# What makes a nanobody better against this helix-turn-helix protein?

The target is a helix-turn-helix domain-containing protein from Rhizobiaceae: MSPPDRILIAARILVGQTQRELAKATGFTQKTVYLIEKGEAGFGAVERLTQHFEQCGITFIKPDGSEGWGVRASSLTAGYRRNTSNQSSSD

The starting binder is a nanobody: QVQLQESGGGTVQPGGSLKLSCSAAPEPGYRVQIMGWFRQAPGQEREFVAGIGLNGGRTYYADSVKGRFTISRDNAMNAVYLQMNSVKAEDTAVYYCAALVEDLSSKSGYFNLYWGQGTQVTVSS

In silico complex, binder last:
């Protein structure tokens, strides 16, 4: 089961990419990214985008009985930093 | 686990301006990391409008609103604002505040997406 369009948008922002940057990173056109994010793209495109975010350190977590879709971010996720940063180093 | 409250919707003439606000009230152990706006017009799917990311405030816009809408955030207040300028009939929709909220107890960077109740924006002459 693929993540819904809203969760893919959340993932894009979590990794810190505009639609244009995402298109460049995936080889999609900007229109294709737009269509995926509207829920109007085919299964293959959605699957490729999901795999892209997974390579960026995102794990998508399927709904359970008490929660909707979740997103897990790892240290590889460029836009994510937990409040454990060292002030003397670049993030 | 997070309460979101939108305000500022209403009726505006084409070419006019309107500002939406949303405040987040997370329970202890939760932190709002990303906030943004989606909208849904009658008979259409909910679409992304704008988002503002982690500390440092990078902004993200749908192409349909770039140059007309500006998103901003007040981190101290956990609030986000959408300044809507040069509005068009196509901007008529219910606008939903959305937040990606980190569960700090998980220790693994776990986020859930939360929604407000929506505020109506109507662009009419």
């Amino acid at each position: 089961m693929s993540p819904p369009d809203r969760i893919l948008i959340a993932a894009r922002i979590l990794v810190g990419q505009t639609q244009r940057e995402l298109a460049k990173a995936t080889g999609f056109t900007q229109k294709t990214v737009y269509l995926i994010e509207k829920g109007e793209a085919g299964f293959g495109a959605v699957e490729r985008l999901t795999q892209h975010f997974e390579q960026c350190g995102i794990t998508f977590i399927k709904p359970d009985g008490s929660e909707g879709w979740g997103v897990r971010a790892s240290s590889l996720t460029a836009g994510y930093r937990r409040n454990t940063s060292n002030q003397s180093s670049s993030d | 686990q997070v309460q979101l409250q939108e305000s500022g919707g209403g009726t505006v003439q084409p070419g006019g301006s309107l500002k939406l606000s949303c405040s987040a009230a997370p329970e202890p152990g939760y932190r709002v990391q990303i906030m943004g706006w989606f909208r849904q017009a009658p008979g259409q799917e909910r679409e992304f409008v704008a988002g503002i990311g982690l500390n440092g405030g990078r902004t993200y816009y749908a192409d349909s609103v770039k140059g007309r809408f500006t998103i901003s955030r007040d981190n101290a207040m956990n609030a986000v604002y959408l300044q809507m300028n040069s509005v068009k009939a196509e901007d008529t929709a219910v606008y939903y505040c959305a937040a990606l909220v980190e569960d700090l107890s998980s220790k693994s960077g776990y986020f859930n997406l939360y929604w407000g109740q929506g505020t109506q924006v109507t662009v009419s002459s």

Where do they meet? Residues are numbered sequentially along each chain. On the target, the site combines a helical surface around R6, I9, I13 and L14, the turn at G16 to T18, and a strand and loop region running from I61 through E67 to A73. On the binder, I34 in CDR1 and L100 in CDR3 pack against L14, with I34 also on I13 and L100 also on A10. In CDR2, Y60 covers the turn, while R58 pairs with E21. The rest of CDR3 lies along the strands, where G109 and F111 form backbone-to-backbone hydrogen bonds with A73 and V71.

How is each mutant judged? Both the complexes and the outcomes are computer predictions, not laboratory measurements. Each mutant is compared with the running best, the strongest predicted design so far.

## 1. L54F + F111P

The binder's L54, in CDR2, has no steady target contact. F111, in CDR3, packs on L14 and A73 and shares a backbone hydrogen bond with V71. Pick the right word for this mutant's binding: stronger or weaker?

Weaker, by a wide predicted margin. The model finds no dependable placement for either new residue. Proline lacks phenylalanine's aromatic ring and stiffens the backbone, which may disturb the contacts at 111, though L54F is not tested separately. The starting design remains the running best.

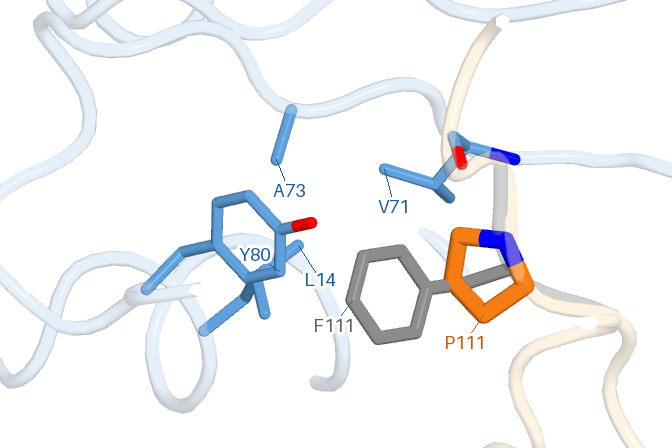
Close-up of F111P laid onto the earlier design's pose, with the old side chain gray, the new one orange, and target residues L14, V71, A73 and Y80 blue. These views use one predicted model apiece and draw its polar contacts as dashes; the text follows the consensus of the predictions, so the two can differ.

## 2. Y60M + G109I + N112I

Y60, in CDR2, packs on I13, G16, Q17 and T18. In CDR3, G109 shares a backbone hydrogen bond with A73, and N112 only grazes E67, W69 and G70. Rate the three substitutions together: do they help, hurt, or do neither?

They hurt, and the predicted drop is large. No reliable arrangement emerges for the new side chains. Methionine is greasy but has neither the ring nor the hydroxyl of tyrosine, so it may cover the turn less well. The other two substitutions could equally contribute. None is kept.

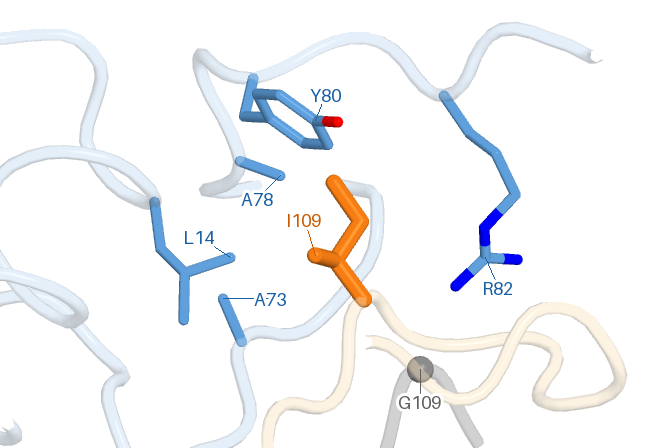
Close-up of G109I with target residues L14, A73, A78, Y80 and R82.

## 3. Y60L + K107E + Y110E

Y60 again covers I13 and the turn. K107, in CDR3, touches nothing steadily. Its neighbor Y110 packs on I61 and R72 and hydrogen-bonds to E67. Would this trio be considered an affinity-maturing change?

No, it is predicted to erode affinity severely, and the interface cannot be placed with confidence. Glutamate at 110 would bring a negative charge toward the target's own E67, a likely source of repulsion. Leucine at 60 also gives up an aromatic ring, so the blame cannot be assigned. The running best is unchanged.

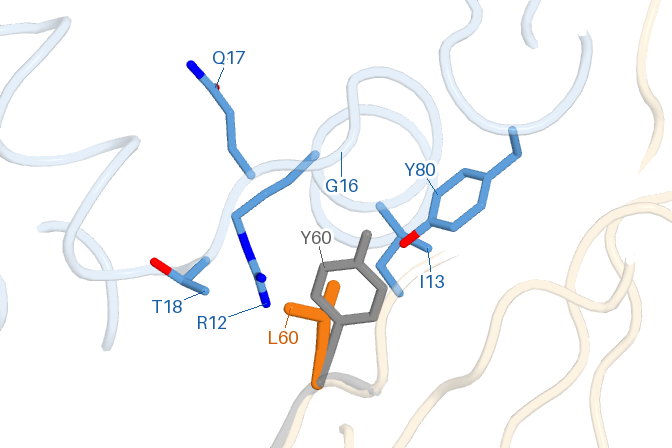
Close-up of Y60L with target residues R12, I13, G16, Q17, T18 and Y80.

## 4. Y110V + N112W

Here Y110 gives up its packing partners I61 and R72, and its hydrogen bond to E67, to a valine. N112, which only brushes E67, W69 and G70, becomes tryptophan. What does the pair do to the binder's affinity for the target?

It raises it, according to the prediction. V110 still packs on I61 and R72 but loses the bond to E67. W112 packs on I61, E67, G68, W69 and G70, and elsewhere the binder's E47 gains a salt bridge with K38. The large aromatic surface of tryptophan probably helps, though the two substitutions are not separated. Both are carried forward.

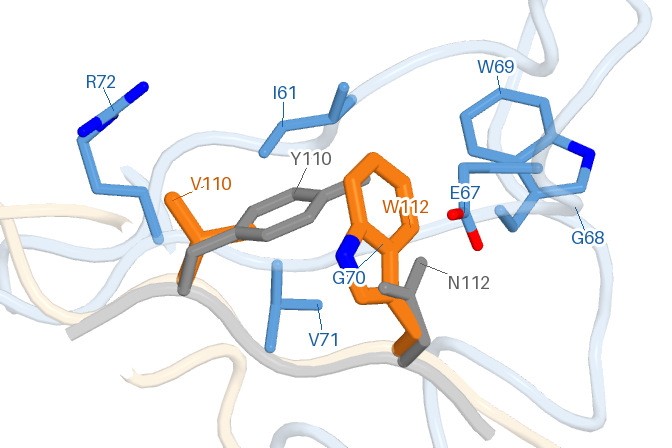
Close-up of N112W and Y110V with target residues I61, E67, G68, W69, G70, V71 and R72.

## 5. I34V + L100V

Both old residues sit against the target's helical surface: I34 on I13 and L14, L100 on A10 and L14. Gain, loss or no change from trimming both to valine?

Loss, and a large one by prediction, with no trustworthy pose for the new contacts. Valine is smaller than either original, so the two cuts together may leave the greasy helical surface poorly filled. Which one matters more is not shown. Both are dropped.

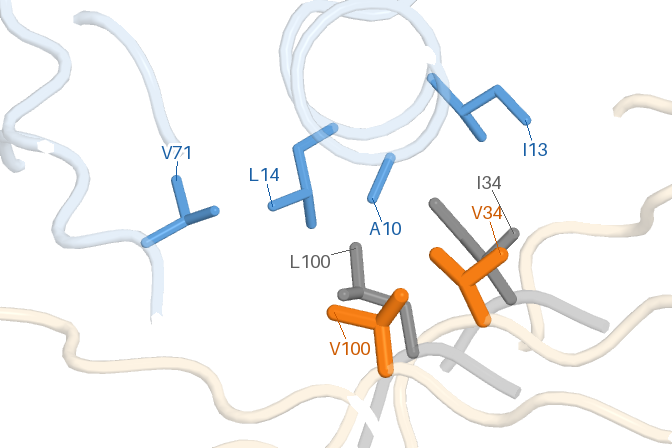
Close-up of L100V and I34V with target residues A10, I13, L14 and V71.

## 6. N55Y + S108H + G109S + F111P

N55, in CDR2, lightly touches Y80, R81 and T84. In CDR3, S108 packs on R72, G109 pairs backbone to backbone with A73, and F111 packs on L14 and V71 while also bonding to V71 through its backbone. Is this mutant likely to be stickier toward the target?

No, it is likely much less sticky, and the modelled interface loses its definition. Proline at 111 again removes an aromatic side chain from a greasy contact, a plausible cause. With four substitutions made at once, it cannot be singled out. The running best stands.

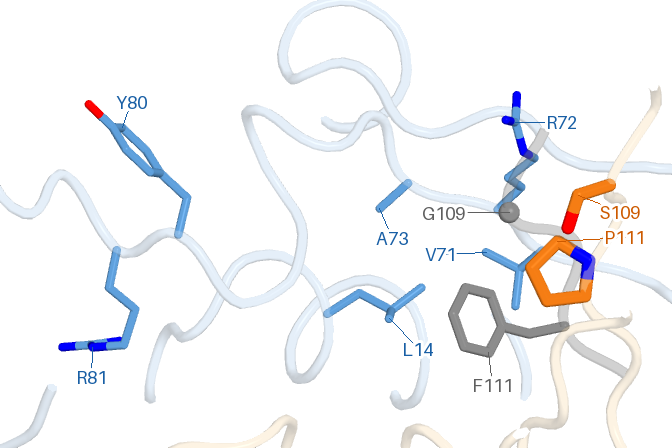
Close-up of F111P and G109S with target residues L14, V71, R72, A73, Y80 and R81.

## 7. Y30E + Y60W + L100E + L113V

Y30, in CDR1, grazes E67. Y60 covers I13 and the turn, and L100 packs on A10 and L14. L113, in CDR3, packs on R6 and I7 and shares a backbone hydrogen bond with W69. Pick the right word for this mutant's binding: stronger or weaker?

Weaker, and predicted to be far so. The model cannot settle the changed residues at the interface. Glutamate at 100 would put a charge against greasy A10 and L14, which probably costs binding. The separate effects of the other three remain unknown. Nothing carries over.

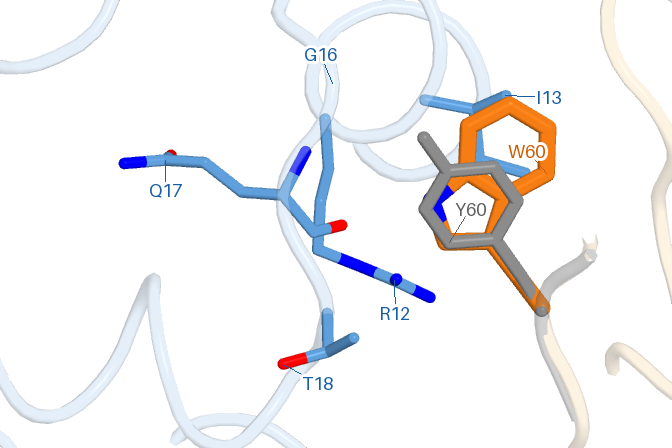
Close-up of Y60W laid onto the earlier design's pose, with target residues R12, I13, G16, Q17 and T18.

## 8. I34Y + E102L

I34 packs on I13 and L14. E102, in CDR3, forms a salt bridge with R81. Rate I34Y + E102L: helpful, harmful or neutral?

Harmful, with a large predicted loss and no clear new pose. Tyrosine is much bulkier than isoleucine and may not fit the space beside I13 and L14. Leucine also cannot replace the charge pairing with R81, so either substitution could be responsible. The running best keeps I34 and E102.

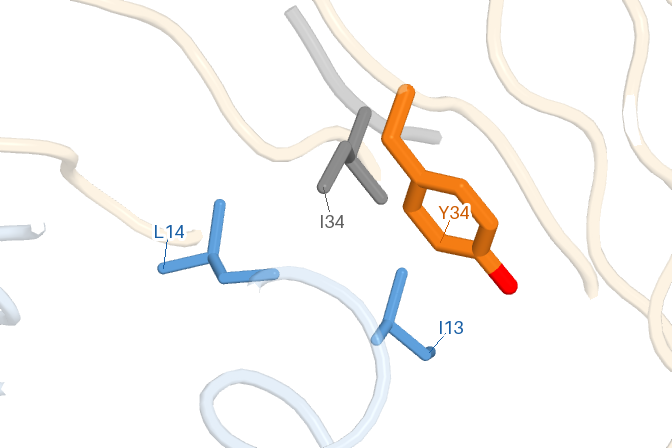
Close-up of I34Y with target residues I13 and L14.

## 9. G53N + R58L

G53, in CDR2, has no steady target contact. R58 hydrogen-bonds to the backbone of G16 and forms a salt bridge with E21. Would swapping in asparagine and leucine be considered an affinity-maturing change?

Yes, it is predicted to mature affinity. The pose shifts, and N53 now hydrogen-bonds to the backbone of I13. L58 merely skims S85, and Y60 no longer packs on T18. The polar side chain at 53 offers a bond that glycine could not, which may help. The contacts alone do not explain why losing the salt bridge is tolerated. Both substitutions join the running best.

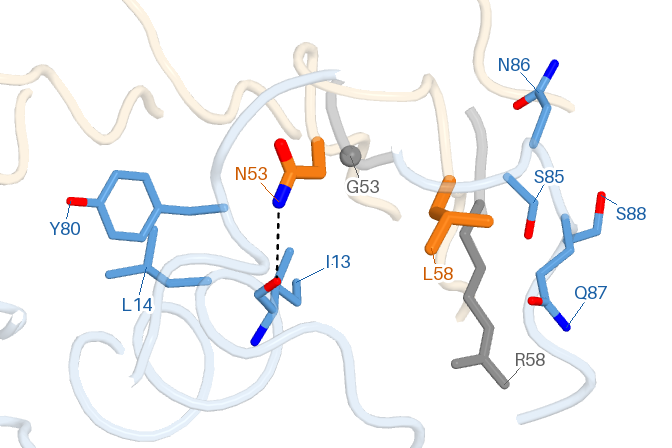
Close-up of R58L and G53N with target residues I13, L14, Y80, S85, N86, Q87 and S88.

## 10. I34Y + F111L + Y114S

I34 still packs on I13 and L14. F111 packs on L14 and V71, with its backbone bond to V71, and Y114, in CDR3, hydrogen-bonds to E67. What does this trio do to the binder's affinity for the target?

It lowers it greatly, by prediction, and leaves no dependable picture of the new contacts. Leucine presents less surface than phenylalanine to L14 and V71, a possible weakness. The changes at 34 and 114 are equally open to suspicion. All three are discarded.

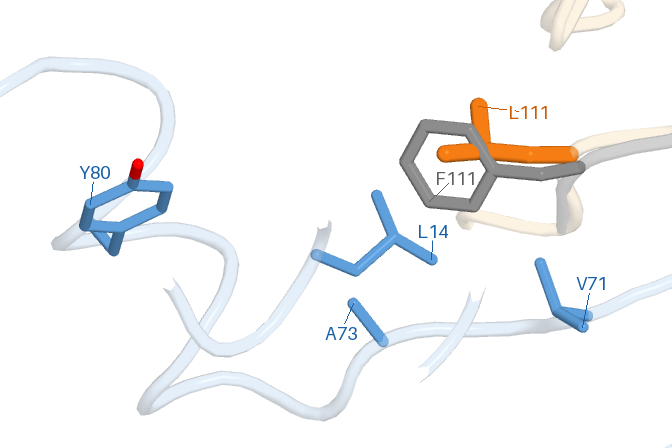
Close-up of F111L with target residues L14, V71, A73 and Y80.

## 11. I34Y + G56A + V110Q + F111S

I34 and F111 hold the contacts just described. G56, in CDR2, touches nothing steadily, and V110 packs on I61 and R72. Gain, loss or no change from these four?

Loss, again large in the predictions, with the interface left unresolved. Serine is small and polar where phenylalanine is large and greasy, so it probably covers L14 and V71 poorly. The design does not reveal how much each of the other substitutions adds. The running best is untouched.

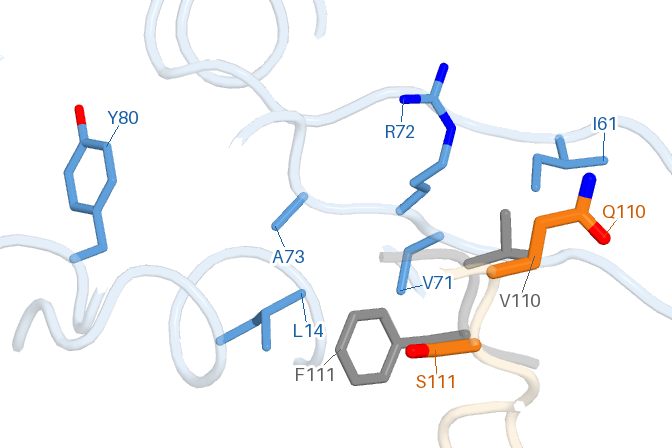
Close-up of F111S and V110Q with target residues L14, I61, V71, R72, A73 and Y80.

## 12. Q33E + N55G + L58R

Q33, in CDR1, packs on Y80. N55 packs there too and hydrogen-bonds to the backbone of Y80, while L58 only skims S85. Is this mutant likely to be stickier toward the target?

No, it is likely less sticky, though the predicted loss is plain rather than large. R58 recovers its bond to the backbone of G16 and its salt bridge with E21, and Y60 regains T18. However, E33 only grazes L14, Y80 and R81, and G55 has no steady contact. F111 loses its packing on V71, L113 its bond to W69, and Y114 its bond to E67. Glycine has no side chain with which to hold Y80, which may be part of the cost. The substitutions are not kept.

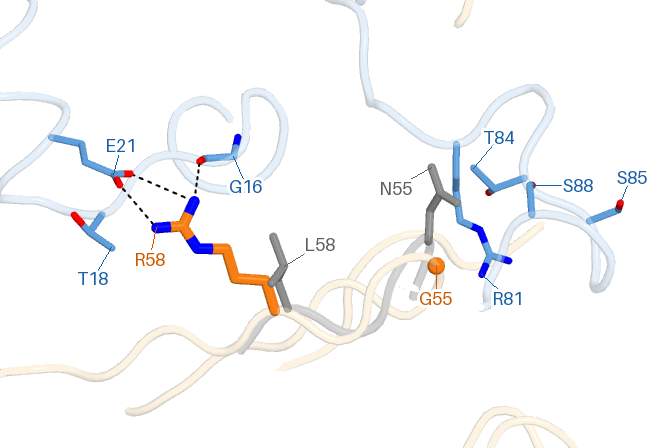
Close-up of L58R and N55G with target residues G16, T18, E21, R81, T84, S85 and S88.

## 13. L58F + L100I + S108G

L58 skims S85, L100 packs on A10 and L14, and S108 lightly touches R72 and A73. Pick the right word for this mutant's binding: stronger or weaker?

Weaker, by a large predicted margin, without a credible pose. Isoleucine is as greasy as leucine but differently shaped, so if position 100 is involved, fit may matter as well as greasiness. That is only a suspicion, because three positions change together. The running best stays in place.

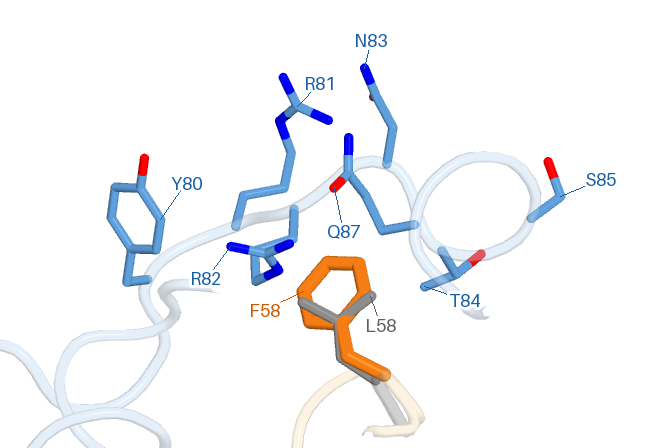
Close-up of L58F with target residues Y80, R81, R82, N83, T84, S85 and Q87.

## 14. N55Q + G57Q + Y60F + L113Y

N55 packs on Y80 and bonds to its backbone. G57, in CDR2, has no steady contact. Y60 packs on I13, G16 and Q17, and L113 packs on R6 and I7 with its backbone bonded to W69. Rate the four together: helpful, harmful or neutral?

Harmful, and predicted to be strongly so, with no settled placement. Tyrosine is bulkier and more polar than leucine, so it may sit poorly at 113. Y60F also removes a hydroxyl, and the two glutamines add further uncertainty. None is retained.

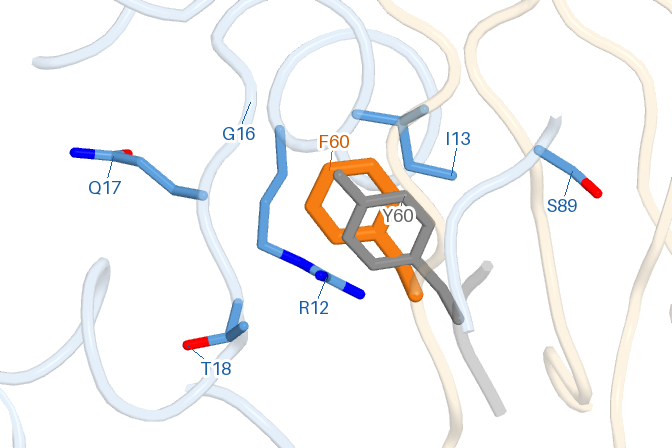
Close-up of Y60F with target residues R12, I13, G16, Q17, T18 and S89.

## 15. N55R + S108E + G109L

N55 holds Y80 by packing and a hydrogen bond to its backbone. S108 barely reaches R72 and A73, and G109 keeps its backbone pairing with A73. Would this trio be considered an affinity-maturing change?

Yes, the predictions say it matures affinity. E108 packs on R72 and forms a salt bridge with it. L109 keeps the backbone bond to A73 and adds packing there. The backbone of Y61 also gains a hydrogen bond to D91, but R55 has no steady contact and F111 loses its packing on V71. Opposite charges at E108 and R72 probably help, though the shares are not separated. All three move into the running best.

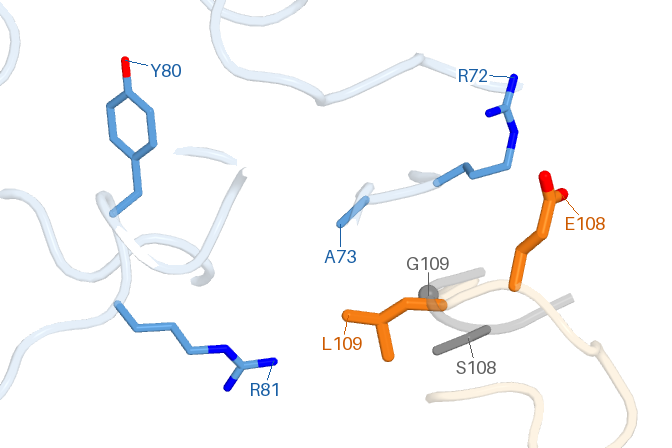
Close-up of G109L and S108E with target residues R72, A73, Y80 and R81.

## 16. L58F + Y60F

L58 now packs on R82 and Q87, and Y60 packs on I13. What do two phenylalanines do to the binder's affinity for the target?

They lower it, with a large predicted drop. F58 only brushes S88, and the bond between Y61 and D91 disappears. F60 actually packs on more of the target, reaching I13, G16 and Q17. The listed contacts therefore do not fully explain the size of the loss. Losing the polar hydroxyl at 60 may contribute. Both substitutions are rejected.

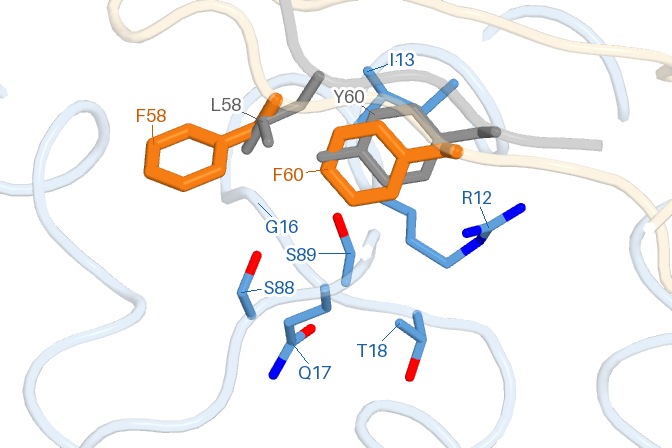
Close-up of Y60F and L58F with target residues R12, I13, G16, Q17, T18, S88 and S89.

## 17. I34V + G56I + L58R + E102R

I34 packs on I13 and L14, and L58 on R82 and Q87. G56 and E102 have no steady contact in the running best. Gain, loss or no change from these four?

Gain, by prediction. The pose shifts, and R58 again bonds to the backbone of G16 and pairs with E21. V34 keeps both of its partners, I56 grazes G16, and R102 remains without a steady contact. Q33 gains packing on L14, N53 a bond to the backbone of L14, and Y60 a bond to the backbone of G16, while Y61 loses D91. The restored pairing of opposite charges at R58 and E21 is a likely contributor, but not an isolated one. All four are carried forward.

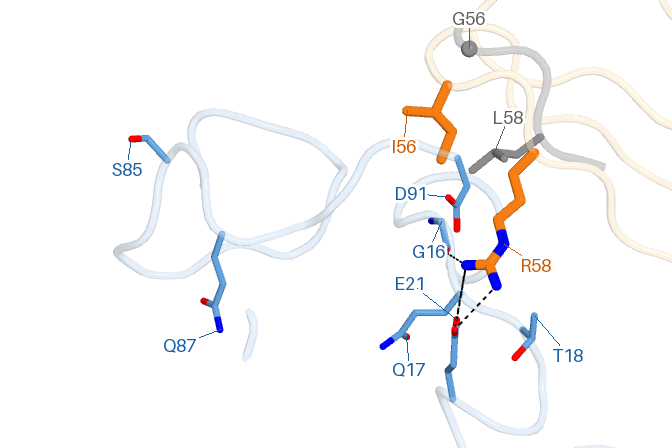
Close-up of L58R and G56I with target residues G16, Q17, T18, E21, S85, Q87 and D91.

## 18. E108D + W112Y

E108 forms a salt bridge with R72, and W112 packs on I61, E67, G68, W69 and G70. Is this mutant likely to be stickier toward the target?

No, its stickiness is likely about the same. D108 keeps the salt bridge and also packs on R72. Y112 still packs on I61, E67 and G70 but no longer on G68 or W69, and Q33 loses L14. Both substitutions preserve the general chemistry, negative at 108 and aromatic at 112, which may explain the near tie. The running best keeps E108 and W112.

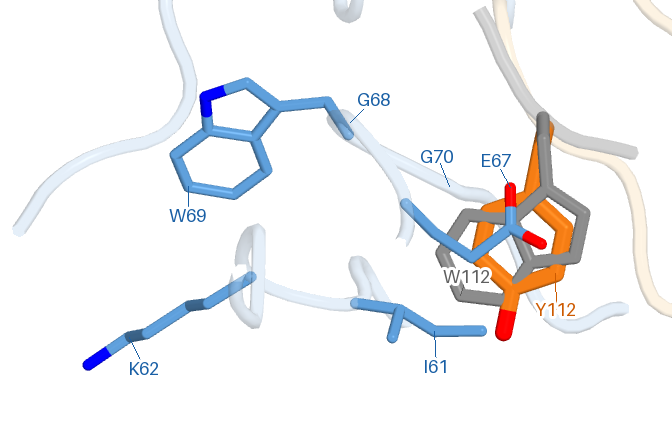
Close-up of W112Y with target residues I61, K62, E67, G68, W69 and G70.

## 19. Y60G + L100N

Y60 packs on I13, G16, Q17 and T18 and bonds to the backbone of G16. L100 packs on A10 and L14. Pick the right word for this mutant's binding: stronger or weaker?

Weaker, and by a large predicted margin, with no confident arrangement left. Glycine has no side chain to cover the turn, and asparagine is polar where leucine meets a greasy surface. Either loss could matter, and the two are not separated. The running best stays as it is.

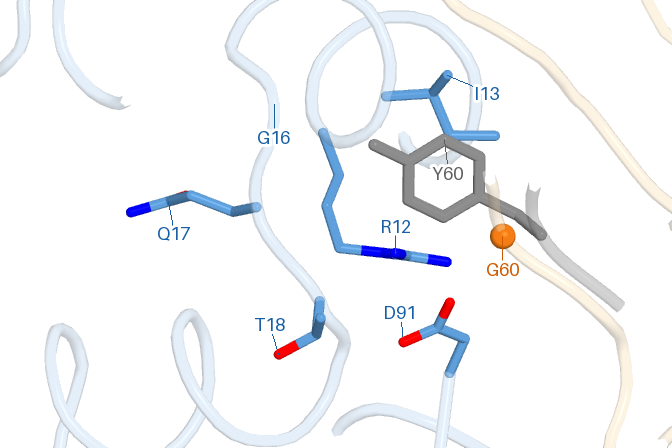
Close-up of Y60G with target residues R12, I13, G16, Q17, T18 and D91.

## Which design finishes best?

The mutant from question 17 remains the best, and it is predicted to be far better than the start: QVQLQESGGGTVQPGGSLKLSCSAAPEPGYRVQVMGWFRQAPGQEREFVAGINLRIGRTYYADSVKGRFTISRDNAMNAVYLQMNSVKAEDTAVYYCAALVRDLSSKELVFWLYWGQGTQVTVSS

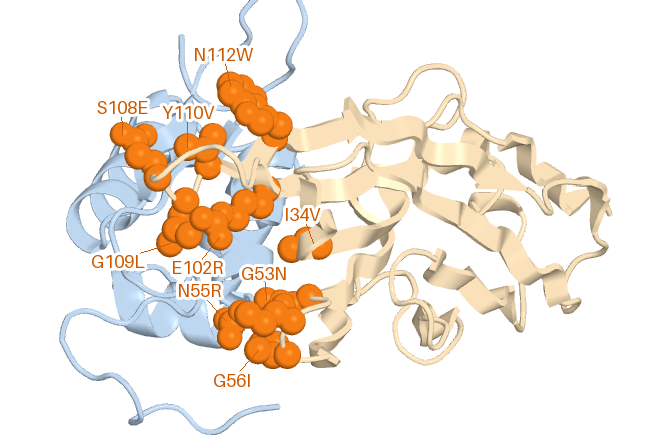
The whole final complex, with the target pale blue, the binder pale orange, and side chains that differ from the start shown as orange spheres.

## What does this target want from a binder?

The predictions favor a greasy, well-fitted contact with the helical surface. L100 serves A10 and L14, and every replacement tried there, whether V, E, I or N, appears in a losing mutant. At 34, valine is accepted in one winning combination but also appears in a losing one, while tyrosine appears only in losses.

At the turn, the predictions favor keeping Y60. Six mutants replace it, with M, L, W, F or G, and all lose, though always alongside other substitutions. N53 and R58 add polar contacts nearby. R58 is less clear-cut, since leucine there also belongs to one winning mutant, and arginine returns in both a loss and a gain.

Along the strands, they favor a negative side chain at 108 to meet R72, a broad aromatic at 112, and leucine at 109, where I and S appear in losses. At 110, valine is in a winning pair, whereas E and Q appear in losses. F111 and L113 are best left alone on present evidence, since every mutant that changes either one loses.

What should be avoided? Chiefly, charged or polar groups against A10 and L14, negative charge near E67, and proline at 111. Because nearly every lesson comes from combined substitutions, each is a lead to test one change at a time, not a settled rule.